Our starting design is a 63-residue minibinder that lays its second and third helices against a response regulator from Methanospirillum sp.

Target sequence: MIRILVVDDLEALLDVVKYILESNPDFEVDTAPSVDEALVLLEKHKYDIIISDYYMPEENGLEFLKQVRSMNLSIPFVIQTGHGDEITALEALQGGADFFLEKGSEGPLQYLAFTQIINLLVS

Starting binder: GLSLREKAKRYYPLVRRRYRRSRDPDERALYRRLMKGYRIAVITGDEQVLRTYIMIARAALKQ

The predicted pose of the binder on its target:
Amino acid sequence: MIRILVVDDLEALLDVVKYILESNPDFEVDTAPSVDEALVLLEKHKYDIIISDYYMPEENGLEFLKQVRSMNLSIPFVIQTGHGDEITALEALQGGADFFLEKGSEGPLQYLAFTQIINLLVS
Amino acid sequence: GLSLREKAKRYYPLVRRRYRRSRDPDERALYRRLMKGYRIAVITGDEQVLRTYIMIARAALKQ
Repeated sequence: MIRILVVDDLEALLDVVKYILESNPDFEVDTAPSVDEALVLLEKHKYDIIISDYYMPEENGLEFLKQVRSMNLSIPFVIQTGHGDEITALEALQGGADFFLEKGSEGPLQYLAFTQIINLLVS
Repeated sequence: GLSLREKAKRYYPLVRRRYRRSRDPDERALYRRLMKGYRIAVITGDEQVLRTYIMIARAALKQ
């Protein structure tokens, strides 16, 4: 059982992403619509991987990563964005993200391909 | 033109060389993550992962 935390301020997306990822019976997915709610979940549960959107109100994905690392958590951390900005991508990896992925045009269906990516990152 | 897989393959030796030559822990960590990103891109064969790897590798090598 791989426990996944998905953080994205678009709440409607979170429900679909949870449904898609949990089609893999080895995955258990919690979702959070904000960094504050994600931090509450991190106090309660142990996660094997965090997948966070980059652009979120109040705190972005890099700021969230810094908080997770300040808690001495070395959880694999993926940052996603809908922008093909190479500066943002490089900053994410330099800031300690384990993986960066540009969101594709398939919308939430791109998460069907995440099974292999997640397994490779947590192994 | 070269396929995404061939483009990614051409950047990997340059990324590995930067990792091996660097004495800066932060720079080494960046290139280590890129090398793992390449392995994920090759194993999955996913176009978005390959494009993302190529974009980041190119940007990192320009520094």

Helix 2 reaches from the target's Leu90 and Leu93 across to Leu120 and Leu121. Helix 3 follows the target strand from Phe99 to Glu102 and continues toward Glu86. Every residue we discuss with a number above 63 belongs to the target. All structures and binding outcomes here come from computation, not measurement.

## Round 1: K36V and I56Y

The binder's Lys36 rests on target Leu121, while Ile56 nestles among Ala89, Leu93 and Phe100. The K36V/I56Y variant is predicted to perform far worse than the starting design. No reliable binding arrangement emerges. Tyrosine may be too bulky here, though the substitutions cannot be separated.

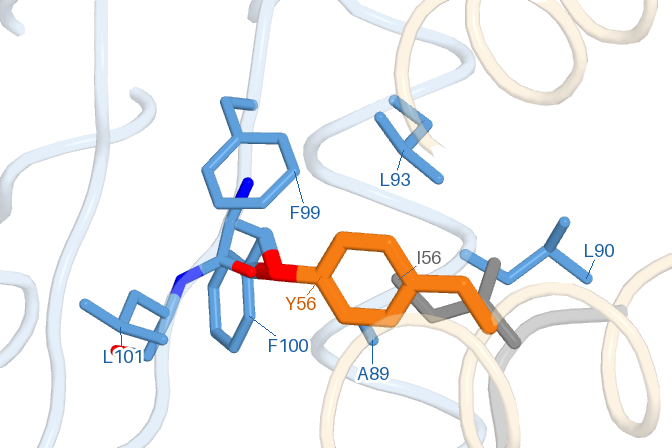
I56Y near target Ala89, Leu93 and Phe100, with the old side chain gray, the new one orange and target residues blue. Only one of the repeated predictions is pictured each time, with dashes for its possible hydrogen bonds; the text goes by what most predictions agree on, which may be fewer bonds.

## Round 2: I40N

Ile40 touches the target's Phe99, Leu120 and Leu121. With I40N in place, predicted binding is much weaker than at the start. The binder finds no convincing position, probably because a polar amide suits this hydrophobic patch poorly.

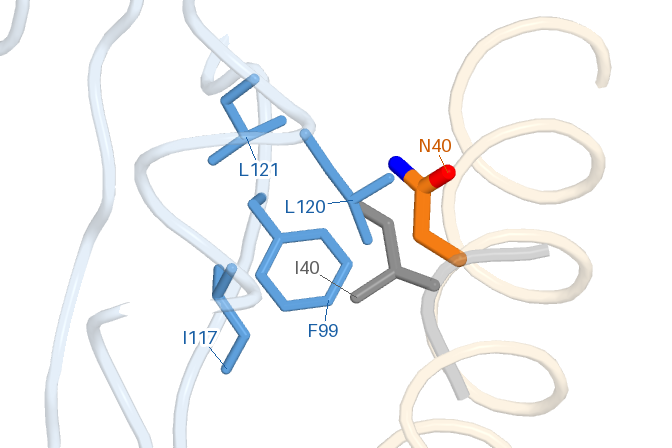
I40N beside target Phe99, Leu120 and Leu121.

## Round 3: T52D and A59E

Thr52 lies against target Phe100 and Leu101, and Ala59 against Glu86. Carrying T52D and A59E, the modelled complex appears more stable than the original, and this becomes the current lead.

Glu59 reaches Glu86, Ile87 and Leu90. Elsewhere, Ile40 gains Ile117 and the binder's Tyr53 gains Leu93 and Phe99, while Lys36, Ile56 and Gln63 lose some packing. Both new acids face like charges, Asp52 near Glu102 and Glu59 near Glu86, so the added packing may outweigh some repulsion.

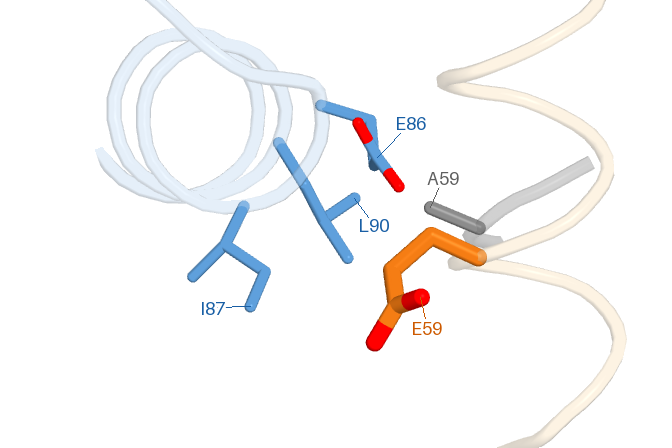
A59E beside target Glu86, Ile87 and Leu90.

## Round 4: V49M and Q63F

In the current lead, Val49 touches target Phe99 and Gln63 hydrogen-bonds to Gln94. Together, V49M and Q63F sharply weaken predicted binding. The binder's placement becomes uncertain, perhaps because one or both larger side chains crowd the interface.

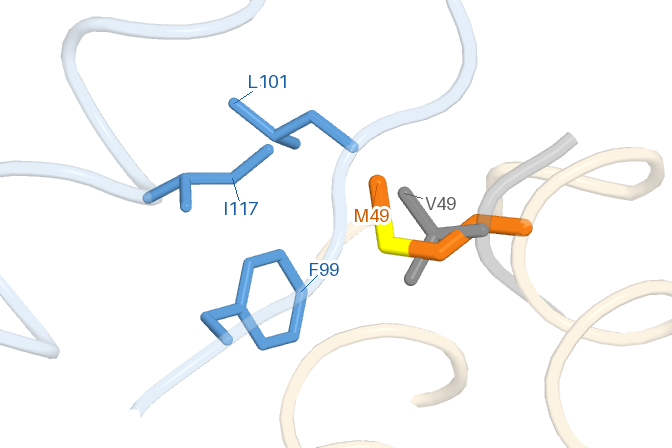
V49M near target Phe99, Leu101 and Ile117.

## Round 5: R33A and M55I

Arg33 hydrogen-bonds to the backbone of target Leu93 and lies over Gly96, while Met55 touches Glu86. The R33A/M55I variant is expected to bind far less tightly than the current lead. No dependable complex emerges. Losing arginine's hydrogen bond is a plausible cause, as is replacing flexible methionine with a branched residue.

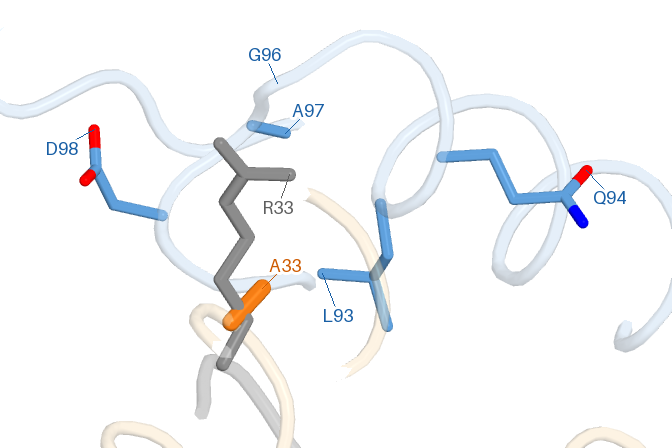
R33A near target Leu93 and Gly96.

## Round 6: K36R and Q63L

Lys36 now only grazes target Leu120 and Leu121, and Gln63 still bonds to Gln94. Engineered into the current lead, K36R and Q63L tighten predicted binding, and both are kept.

Arg36 hydrogen-bonds to the backbones of Leu120 and Leu121 and rests against Leu121, whereas Leu63 makes no lasting contact. Arginine's broad guanidinium group suits backbone carbonyls, which may explain the gain, although neither substitution is tested alone.

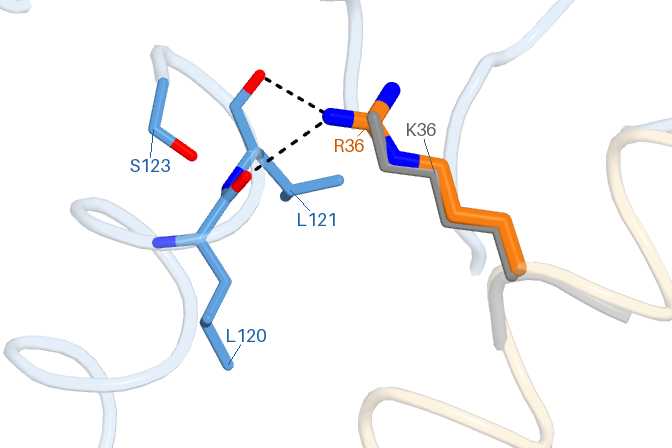
K36R beside target Leu120 and Leu121.

## Round 7: Y53H

Tyr53 contacts target Leu93 and Phe99 and hydrogen-bonds to the Phe100 backbone. In the prediction, Y53H performs far worse than the current lead. Histidine keeps only Phe99, and the binder's Ala60 loses Leu90, although Asp52 gains a bond to the Glu102 backbone. The smaller ring probably lacks tyrosine's reach.

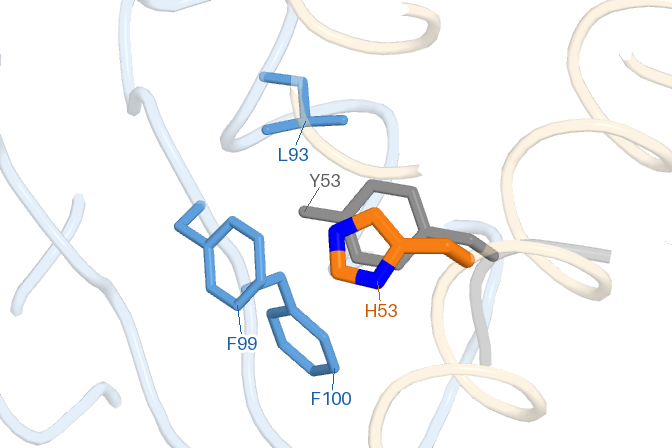
Y53H among target Leu93, Phe99 and Phe100.

## Round 8: E59K and A60E

Glu59 lies against target Glu86, Ile87 and Leu90, and Ala60 also touches Leu90. With E59K and A60E in place, computed binding is far weaker, and the binder has no clear placement. Lysine should complement Glu86, so suspicion falls, without proof, on the new acid beside hydrophobic Leu90.

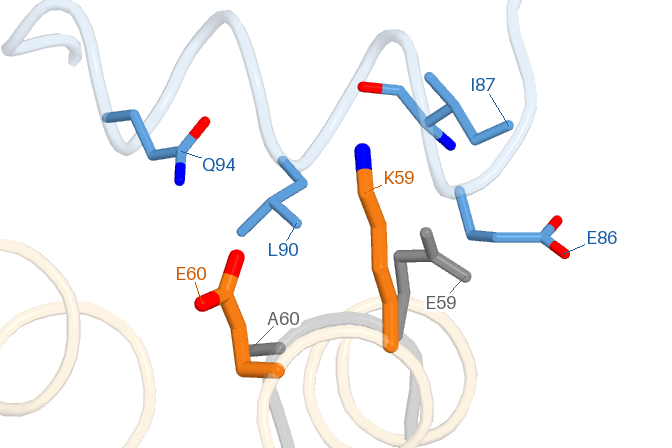
E59K and A60E, laid onto the earlier design's pose, near target Glu86 and Leu90.

## Round 9: V49A

This substitution trims Val49, which leans on target Phe99. Carrying V49A, the modelled complex appears much less stable than the current lead. Its geometry becomes unreliable, suggesting that alanine leaves too little hydrophobic surface against the ring.

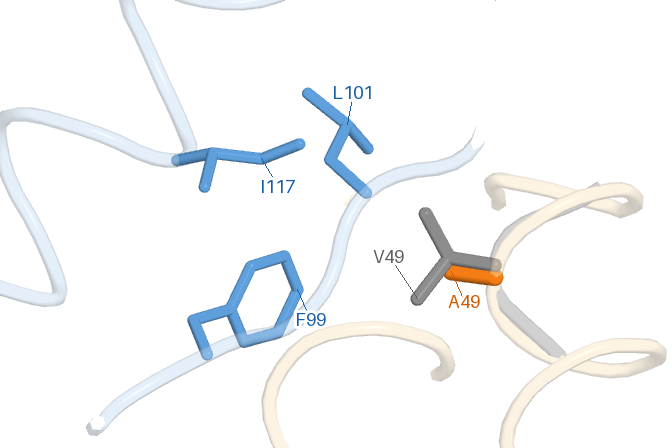
V49A, laid onto the earlier design's pose, near target Phe99, Leu101 and Ile117.

## Round 10: E59P

Glu59 touches target Ile87 and Leu90, as well as the like-charged Glu86. E59P strengthens predicted binding and joins the current lead.

Pro59 touches only Glu86. Asp52 and Tyr53 gain packing against Phe100, and Asp52 bonds to the Glu102 backbone, while Tyr53 and Ile56 leave Leu93 and Ala60 leaves Leu90. Proline often disrupts helices, but here it plausibly relieves repulsion and lets helix 3 settle toward the strand.

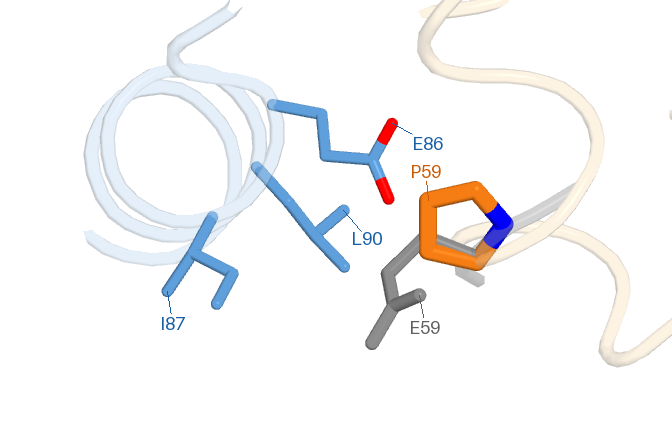
E59P beside target Glu86, Ile87 and Leu90.

## Round 11: M55K

Met55 now sits among target Gly84, Glu86 and Phe100. The M55K variant is expected to bind much less tightly than the current lead. Lysine keeps Glu86 and forms a salt bridge with Glu102, but gives up Gly84 and Phe100, and Pro59 loses Glu86. The charge pair apparently cannot repay the lost packing.

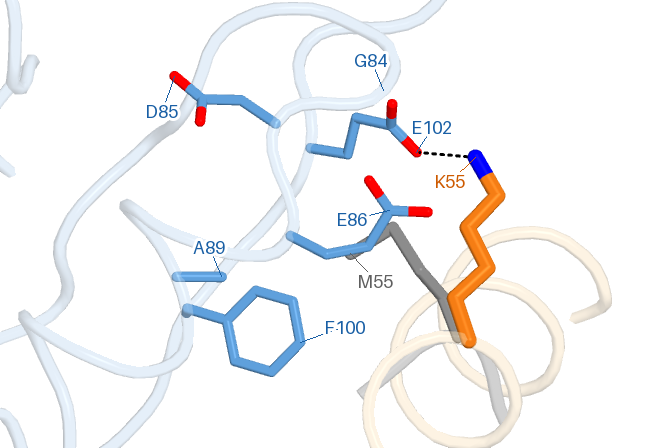
M55K near target Gly84, Glu86, Phe100 and Glu102.

## Round 12: Y53H and L63Q

Tyr53 meets target Phe99 and Phe100 and bonds to the latter's backbone, while Leu63 has no regular partner. Introduced into the current lead, Y53H and L63Q greatly loosen predicted binding. No trustworthy arrangement remains. Histidine is the likelier cause, given its effect alone in round 7.

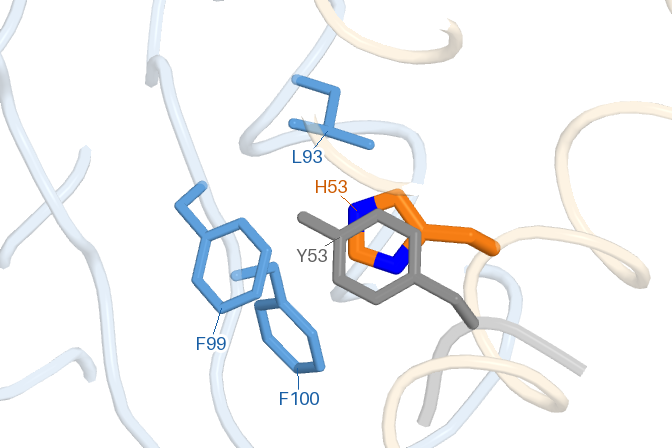
Y53H near target Leu93, Phe99 and Phe100.

## Round 13: S3T and V49A

Ser3 makes no sustained target contact, and Val49 still rests on Phe99. The S3T/V49A variant is predicted to perform far worse than the current lead. The binder's position is unresolved, as in round 9, so V49A probably suffices to explain it.

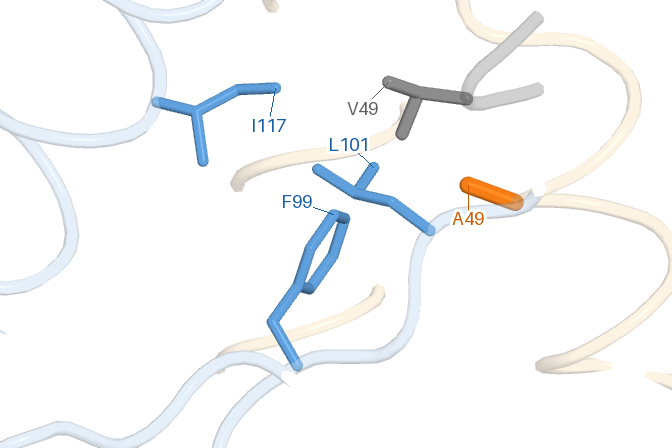
V49A beside target Phe99, Leu101 and Ile117.

## Round 14: L34V and R36K

Leu34 touches target Leu93, and Arg36 bonds to the Leu120 and Leu121 backbones. With L34V and R36K in place, predicted binding is much weaker, with no well-defined complex. Both substitutions look conservative, but each shortens a side chain, and either could break its contacts.

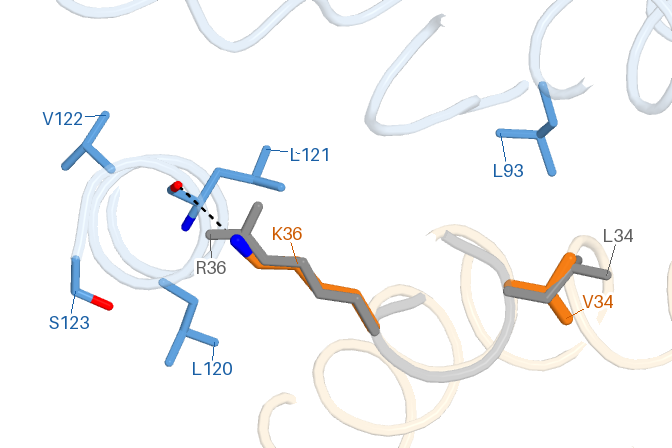
R36K and L34V near target Leu93, Leu120 and Leu121.

## Round 15: D52P and M55Q

Asp52 contacts target Phe100 and Glu102, bonding to the latter's backbone, and Met55 meets Gly84, Glu86 and Phe100. Carrying D52P and M55Q, the modelled complex appears far less stable.

Pro52 retains the packing without the hydrogen bond, and Gln55 merely brushes Gly84, Glu86 and Glu102. These losses apparently outweigh new contacts from the binder's Thr44 to Ile117 and Val49 to Leu101.

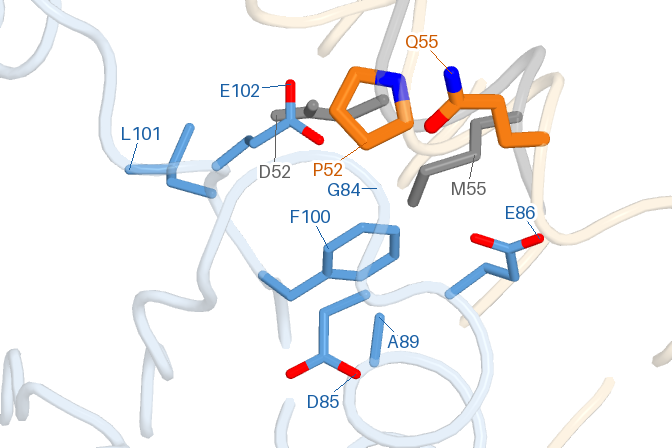
D52P and M55Q near target Gly84, Glu86, Phe100 and Glu102.

## Round 16: L30N and Q48I

Leu30 covers target Leu90, Leu93 and Gln94, while Gln48 just skims Glu102. L30N and Q48I severely weaken predicted binding. No credible placement results, and since Leu30 has the more substantial contacts, its loss is the likelier reason.

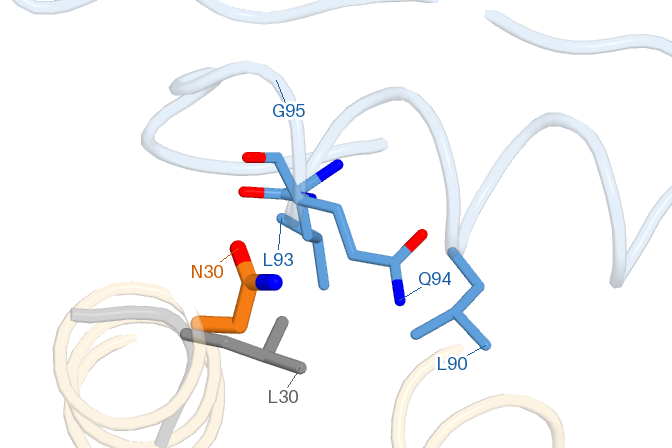
L30N, laid onto the earlier design's pose, near target Leu90, Leu93 and Gln94.

## Round 17: L30E and D52W

Leu30 covers that same patch, and Asp52 lies along target Phe100 and Glu102. The L30E/D52W variant is expected to bind far less tightly than the current lead. Its position is again uncertain. A charge among leucines, a bulky ring against the strand, or both could be responsible.

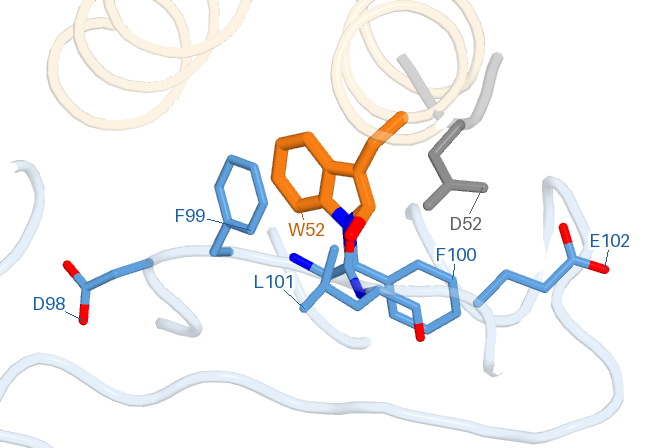
D52W beside target Phe100, Leu101 and Glu102.

## What this target wants

The best design comes from round 10. It carries K36R, T52D, A59P and Q63L relative to the start, and its predicted binding is far better, with a confidently modelled interface.

Final binder: GLSLREKAKRYYPLVRRRYRRSRDPDERALYRRLMRGYRIAVITGDEQVLRDYIMIARPALKL

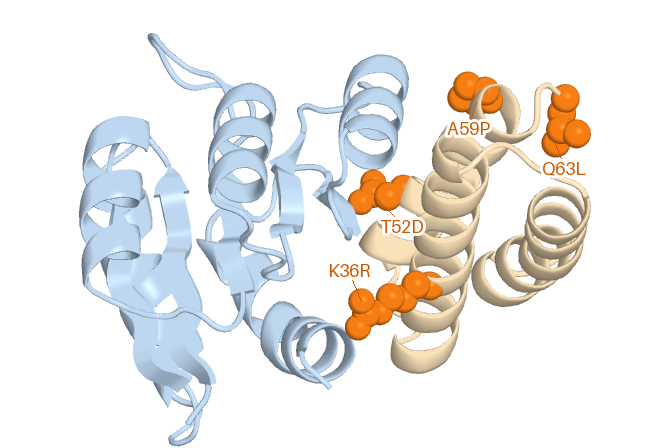
The final complex, with the target pale blue, the binder pale orange and side chains that differ from the start as orange spheres.

On helix 2, the predictions favor hydrophobic side chains: Ile40 against target Phe99, Ile117, Leu120 and Leu121, and probably Leu30 and Leu34 around Leu93. Arginines at 33 and 36 add hydrogen bonds to the target backbone, though their support comes from paired substitutions.

On helix 3, they favor Val49 against Phe99, Tyr53 reaching the Phe100 backbone, and flexible, nonpolar Met55 beside Phe100. Asp52, bonded to the Glu102 backbone, and Ile56, against Ala89 and Phe100, also appear suitable. Near Glu86, position 59 does better with proline than glutamate.

The predictions argue against putting polar groups on the hydrophobic patches, shrinking positions 49 or 53, and trading established packing for a salt bridge.